The target is a phage head-tail connector protein, or possibly one domain of it, and the binder is a helical miniprotein of 90 residues.

Target sequence: MANDSILERVKNALGITDDYQDDTLTEYVNEVIDFLKEAGVKEQNITIGVITRGVADLWSYGANDGNLSSYFIQRASQLALK

Starting binder: MSKKKLKRALRRLIVLLIIRLLKYLDKDLEEKFRQMIEALEKARKMPPEKGIDYVEDEVLKNAKPEANPEIKRQARRIRRRLRKAKKKAQ

The two are predicted to dock like this:
């Protein structure tokens, strides 16, 4: 479950300053964290940076496309192999 | 669940499988990532069930035999999740 600190840090990294999209952003944060855990990334290696990249991918490909970029997939793979 | 949401969920299952199986490839790290990208590109053009079969077969060909049971178990788990996702979309 995403907490307020994670959401605010992701919003800061993405330059989002309002609250109108908080429910959607929280959903994306949780989806990215769950994906990383299922992929085998240890929780200690799930950093704000990799979360932000995943959320940016979900956010920038149109709200409902949900495609994760090759960059995110490769980074997740690197972390999963640690 | 909309058609777009289903397609996205199914695509993520294939990505998840590829990432979880990378450690079983008997290859160095650079070759693992090259094969991962190639596999993603090919599986994207297939029906999801065939994409899972393709990924499993590619890993089995390039893994030590000791890993075969776990590779098959992971693919079976992903197939189960794919069937569950399709039922929810009906």
């Amino acid at each position: 479950m995403a907490n307020d600190s994670i959401l605010e840090r992701v919003k800061n990294a993405l330059g989002i300053t309002d609250d109108y999209q908080d429910d959607t952003l929280t959903e994306y944060v949780n989806e990215v964290i769950d994906f990383l855990k299922e992929a085998g990334v240890k929780e200690q290696n799930i950093t704000i940076g990799v979360i932000t990249r995943g959320v940016a991918d979900l956010w920038s490909y149109g709200a409902n496309d949900g495609n994760l970029s090759s960059y995110f997939i490769q980074r997740a793979s690197q972390l999963a192999l640690k | 669940m909309s058609k777009k949401k289903l397609k996205r969920a199914l695509r993520r299952l294939i990505v998840l499988l590829i990432i979880r199986l990378l450690k079983y490839l008997d290859k160095d790290l650079e070759e693992k990532f090259r094969q991962m990208i190639e596999a993603l590109e090919k599986a994207r053009k297939m029906p999801p069930e065939k994409g899972i079969d393709y990924v499993e077969d590619e890993v089995l060909k390039n893994a030590k035999p000791e890993a075969n049971p776990e590779i098959k178990r992971q693919a079976r788990r992903i197939r189960r999740r794919l069937r569950k996702a399709k039922k929810k979309a009906q």

The site is mostly helical, with a nonpolar patch (F35, A39, I73), acidic residues beside it (E31, E38), a loop from D65 to L68, and a helix face running out to L81. The binder meets it mainly with helices 1 and 2. All structures here are computed, and every change in binding is a prediction, not a measurement. Mutations always refer to the binder, and each round builds on the best design so far.

## Round 1: I19V/K32Y

I19V/K32Y scores far below the starting design and is dropped. Binder I19 in helix 1 rests on target F35, A39 and I73, while K32 in helix 2 only grazes target L81. The variant cannot be placed reliably, so its contacts are unknown. The shorter valine may underfill the nonpolar patch, though the tyrosine could also contribute.

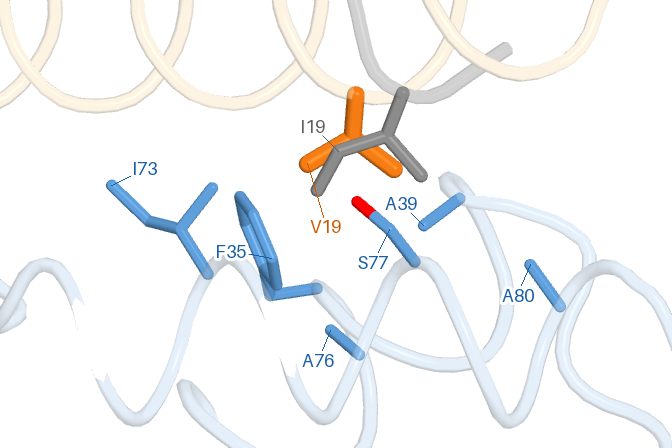
I19V near target F35, A39 and I73, with the old side chain in gray, the new one in orange and target residues in blue. These views use one predicted model apiece and draw its polar contacts as dashes; a bond that most other predictions lack is treated as absent in the text.

## Round 2: K4F/R8E/R12M/F33Y

K4F/R8E/R12M/F33Y is predicted to weaken binding and is not kept. Binder F4 gains contact with target Y28, E31 and L58, E8 with Y61, and R44 with N67. M12 lies against target F35 and L68, but gives up arginine's salt bridge to E31 and hydrogen bond to the G66 backbone. Binder Y33 keeps target S77 and Q78 and loses L81. The added packing may not repay the lost polar bonds.

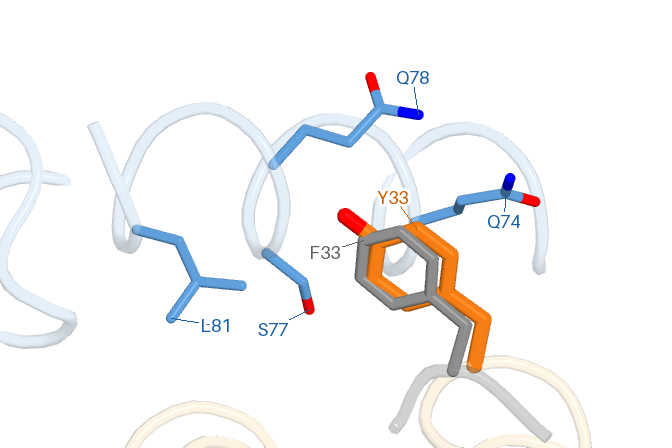
F33Y beside target S77, Q78 and L81.

## Round 3: L40I/R81Y

L40I/R81Y brings a large predicted loss, and the starting design stays. Binder L40 sits against target I73, and binder R81 in helix 4 forms a salt bridge with target E38. No dependable pose emerges for the variant. Tyrosine cannot supply the positive charge, and isoleucine branches closer to the backbone than leucine, so either could be responsible.

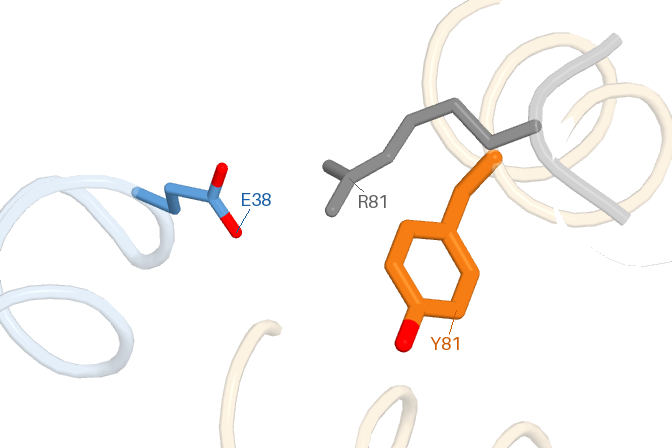
R81Y next to target E38, with the variant laid onto the earlier design's pose.

## Round 4: R20A/R81V

R20A/R81V scores far below the starting design and is set aside. Binder R20 donates a hydrogen bond to the backbone of target E38 and leans on A39, while R81 pairs with the E38 side chain. Alanine and valine can replace neither bond. Losing this hold on E38 is a plausible cause, although the variant's position is too uncertain to confirm it.

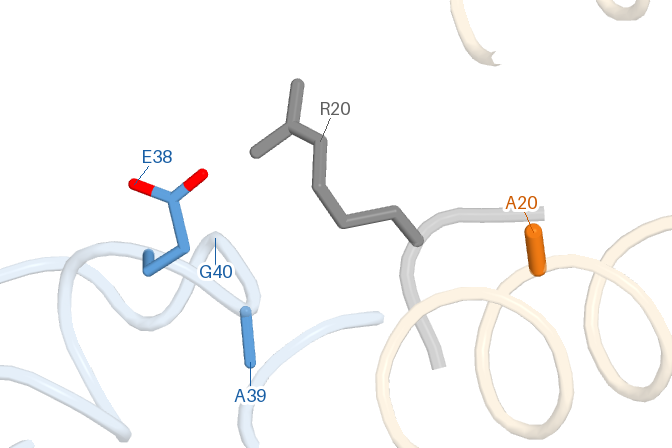
R20A near target E38, A39 and G40.

## Round 5: K4V/R11M/L16F/K32Q

With K4V/R11M/L16F/K32Q, predicted binding falls sharply, and none of the mutations is kept. Binder K4 and K32 are marginal to the starting interface, but R11 hydrogen-bonds to target N67 and L16 fits against F35, E38 and A39. Methionine lacks arginine's donor groups, and phenylalanine may crowd the space at 16. Without a trustworthy pose, these remain guesses.

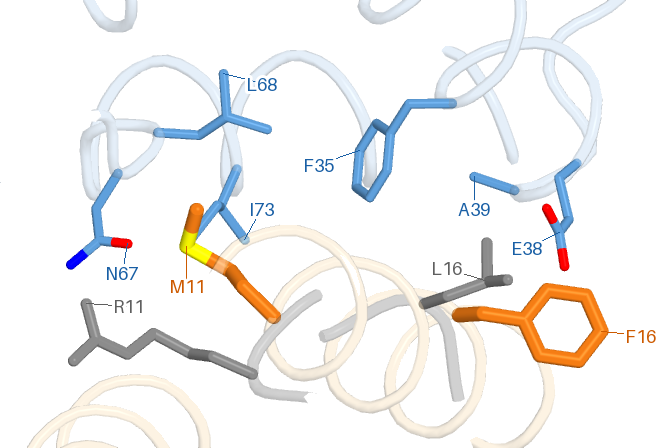
L16F and R11M with target F35, E38, A39 and N67.

## Round 6: R12D/L16I/R20F/L40Y

R12D/L16I/R20F/L40Y is predicted to weaken binding greatly and is discarded. Binder D12 puts a negative charge close to target E31, where arginine made a salt bridge. F20 still touches target A39 but loses the hydrogen bond to the E38 backbone, while I16 keeps leucine's partners. Binder Y40 adds a hydrogen bond to target N67, R8 picks up E31, and R11 settles against G66 and L68. Charge repulsion and the missing backbone bond probably outweigh these additions.

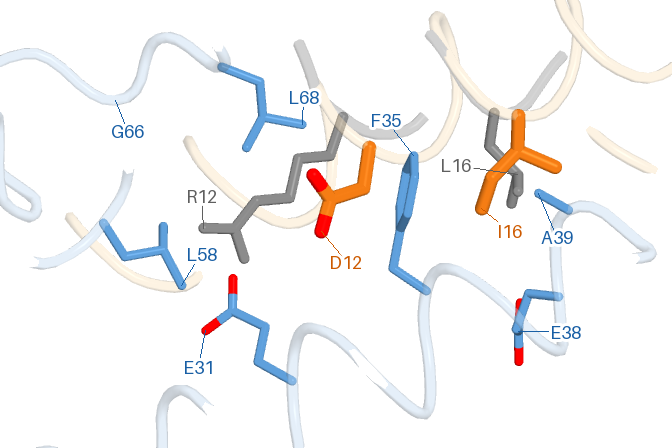
R12D and L16I with target E31, F35, E38 and A39.

## Round 7: I19F/R20Y

A large predicted loss follows I19F/R20Y, so the starting design stands. The variant has no reliable placement on the target. A rigid ring at binder 19 may fit poorly among target F35, A39 and I73, and tyrosine at 20 is unlikely to reproduce arginine's bond to the E38 backbone. Their effects cannot be separated.

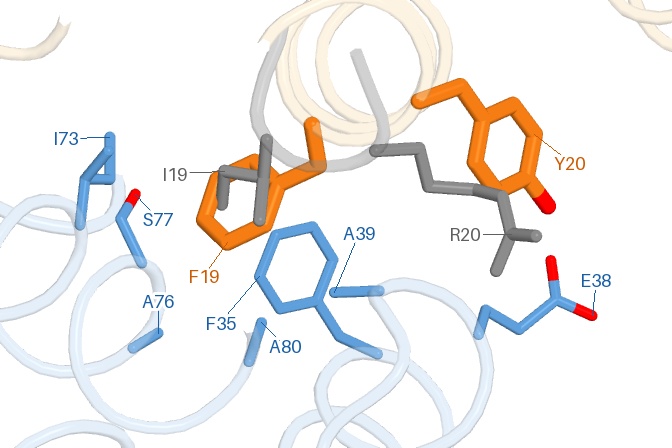
I19F and R20Y facing target F35, E38, A39 and I73.

## Round 8: K4R/L16I

K4R/L16I scores above the starting design and becomes the best design so far. Binder K4 only brushed target D65, and R4 makes no lasting contact. I16 stays on target F35 and E38 but leaves A39, and binder L40 loses I73. These contacts do not explain the gain. The result does suggest that L16I was not the main problem in round 6.

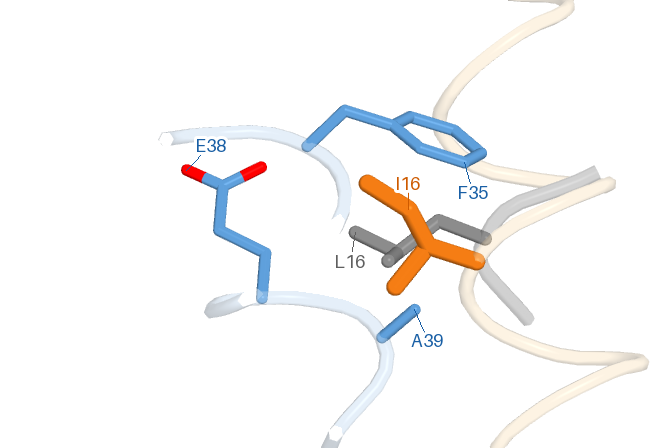
L16I against target F35, E38 and A39.

## Round 9: I19M/M36V

I19M/M36V scores far below the best design so far and is dropped. Binder M19 keeps target F35 and A39 but trades I73 for A76. In helix 2, binder M36 lay across target I73, Q74 and S77, whereas the short V36 hardly reaches I73 and S77. Both mutations thus withdraw from I73, a likely cost even though binder L40 regains contact with it.

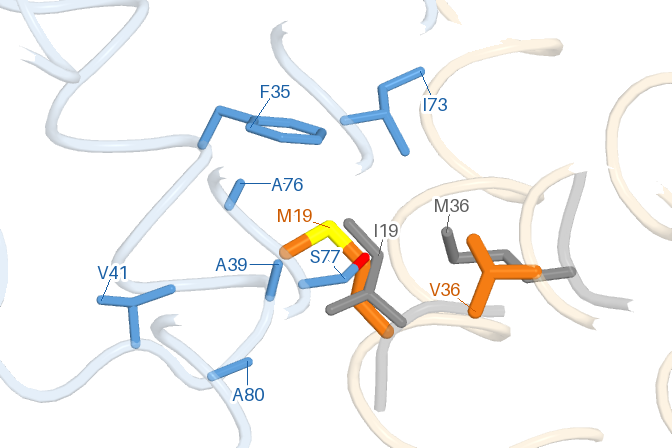
I19M and M36V around target F35, A39, I73, A76 and S77.

## Round 10: R20G/R44V

R20G/R44V is predicted to weaken binding severely and is not carried forward. No convincing complex is modelled. Binder R44 only skims target L68 and I73, so R20 is the stronger suspect. Glycine removes the side chain that holds the target's E38 backbone and A39, and its flexibility may also destabilize helix 1.

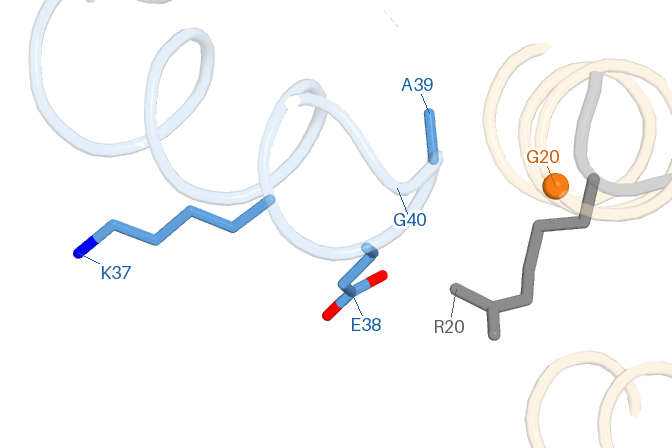
R20G beside target E38, A39 and G40.

## Round 11: R11E/K23D

For R11E/K23D the predicted loss is large, leaving the round 8 design in place. In that design, binder R11 hydrogen-bonds to the backbone of target D65. E11 loses this bond and only grazes N67. Binder D23 comes to rest on target L81, while L22 loses S77. Glutamate cannot donate to a backbone carbonyl, and aspartate is a poor partner for leucine, so both mutations may hurt.

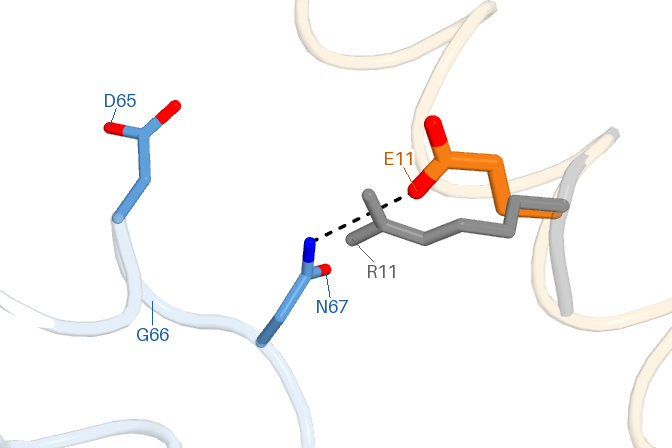
R11E near target D65, G66 and N67.

## Round 12: R12Q/F33M

R12Q/F33M is predicted to strengthen binding, and both mutations are carried forward. Binder Q12 replaces the salt bridge to target E31 with a hydrogen bond, stays on F35 and adds L68. M33 retains only S77 from phenylalanine's spread over target Q74, S77, Q78 and L81, and binder L40 returns to I73. Glutamine may suit position 12 because it both packs and donates to E31, which neither methionine nor aspartate did. The gain still belongs to the pair.

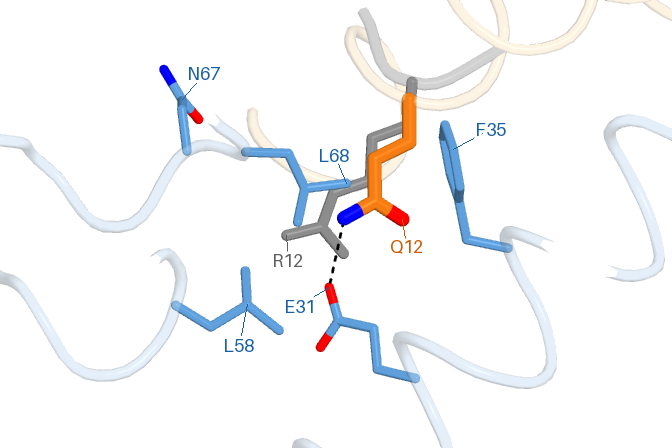
R12Q among target E31, F35 and L68.

## Round 13: R4Q/K5V/R20L/L22R

R4Q/K5V/R20L/L22R falls far below the best design so far and is discarded. Binder R4 and K5 are peripheral, but R20 bonds to the target's E38 backbone and L22 covers S77 and L81. The variant's pose is unresolved. Leucine at 20 cannot make that bond, and arginine at 22 puts a charge where nonpolar packing was, so either may account for the loss.

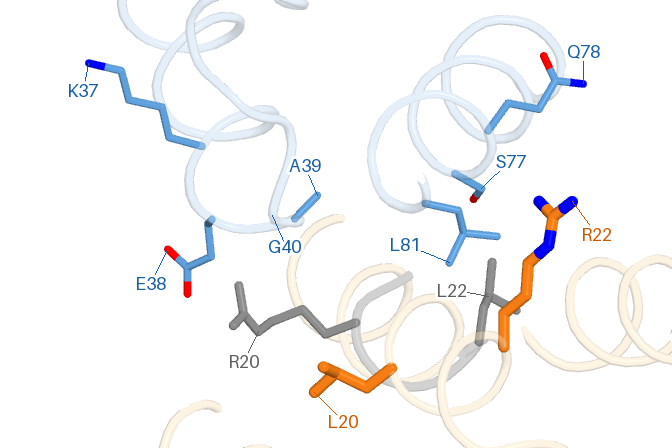
L22R and R20L with target E38, A39, S77 and L81.

## Round 14: M36L/A43T/D57N/N62K

M36L/A43T/D57N/N62K gives a predicted gain and becomes the best design so far. Binder L36 keeps target I73 and Q74 while releasing S77, and K32 now lies against target L81. Binder positions 43, 57 and 62 have no steady target contact before or after. Leucine may offer the reach that valine lacked with less flexibility than methionine, but the other mutations could act through the binder's fold or overall charge.

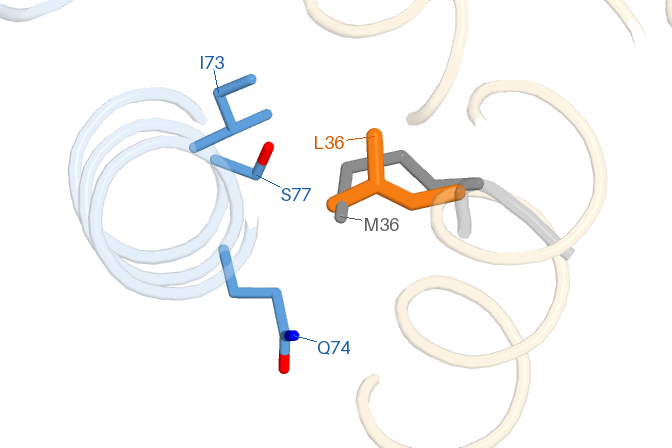
M36L against target I73, Q74 and S77.

## Round 15: R4H/R44W

R4H/R44W scores about level with the best design so far and is not adopted. Binder R4 only brushed the target loop, whereas H4 rests on D65 and hydrogen-bonds to it and to the G66 backbone. W44 newly touches target N67. Meanwhile the salt bridge from binder R81 to target E38 disappears, which may offset the new loop contacts.

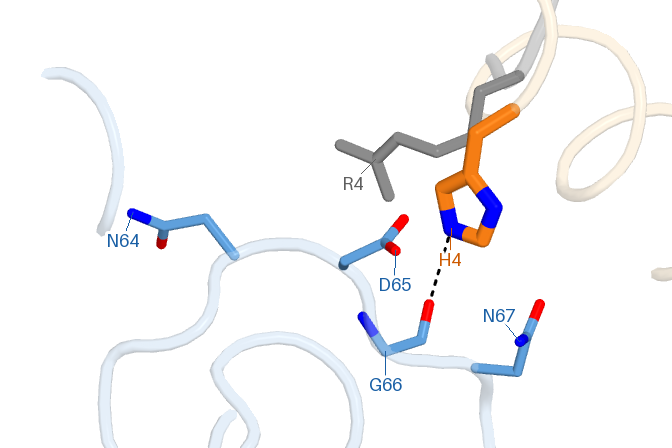
R4H beside target D65, G66 and N67.

## Round 16: K32Y/L36K

K32Y/L36K is predicted to weaken binding and is dropped. Binder Y32 keeps target L81 and adds S77, but K36 leaves I73 and Q74 for S77. Other packing goes too: binder I19 loses target S77, L22 loses L81 and I37 loses Q74. A charged lysine seems a poor substitute for leucine against I73, though the tyrosine may share in the disruption.

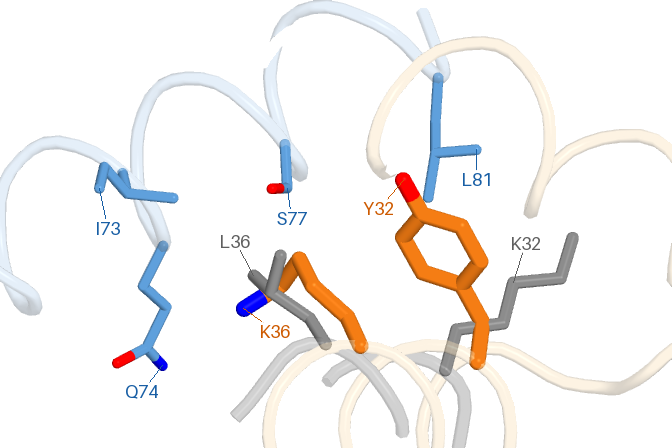
L36K and K32Y with target I73, Q74, S77 and L81.

## The best design

The best design overall comes from round 14 and carries K4R/R12Q/L16I/F33M/M36L/A43T/D57N/N62K. It scores far above the starting design, and its interface is predicted with confidence.

Final binder: MSKRKLKRALRQLIVILIIRLLKYLDKDLEEKMRQLIEALEKTRKMPPEKGIDYVENEVLKKAKPEANPEIKRQARRIRRRLRKAKKKAQ

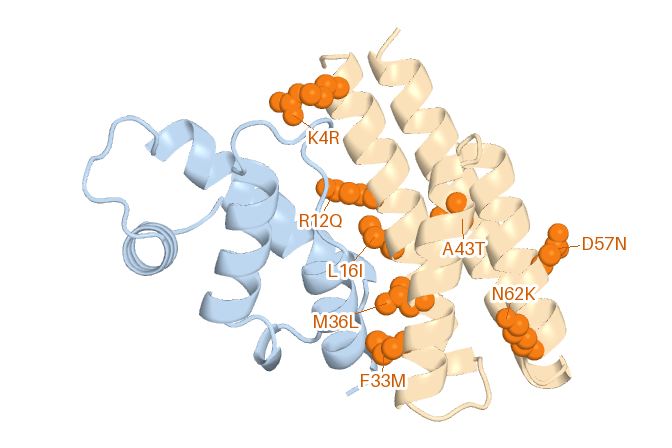
The whole final complex, with the target in pale blue, the binder in pale orange and the side chains that differ from the start as orange spheres.

## What this target wants

The predictions favor medium-sized aliphatic side chains over the target's nonpolar patch. Binder V15, I16 and I19 cover F35, while V15, L36 and L40 cover I73. Further along the target helix, binder I37 meets Q74, M33 meets S77, and L22 and K32 meet L81. Isoleucine is favored at 19, where variants with valine, phenylalanine or methionine all bring large predicted losses. At 36, leucine or methionine appears preferable to a short or charged residue.

Around the patch, the predictions favor hydrogen-bond donors and positive charge. Binder R8 and Q12 engage target E31, R20 holds the E38 backbone, and R81 pairs with the E38 side chain. Arginine at 20 has the most consistent support, since every variant lacking it scores far lower. Acidic residues at binder 11 and 12 look best avoided, and extra contacts with the D65 to L68 loop do not by themselves ensure a predicted gain. Every round combines mutations, so each preference is an inference rather than an isolated effect.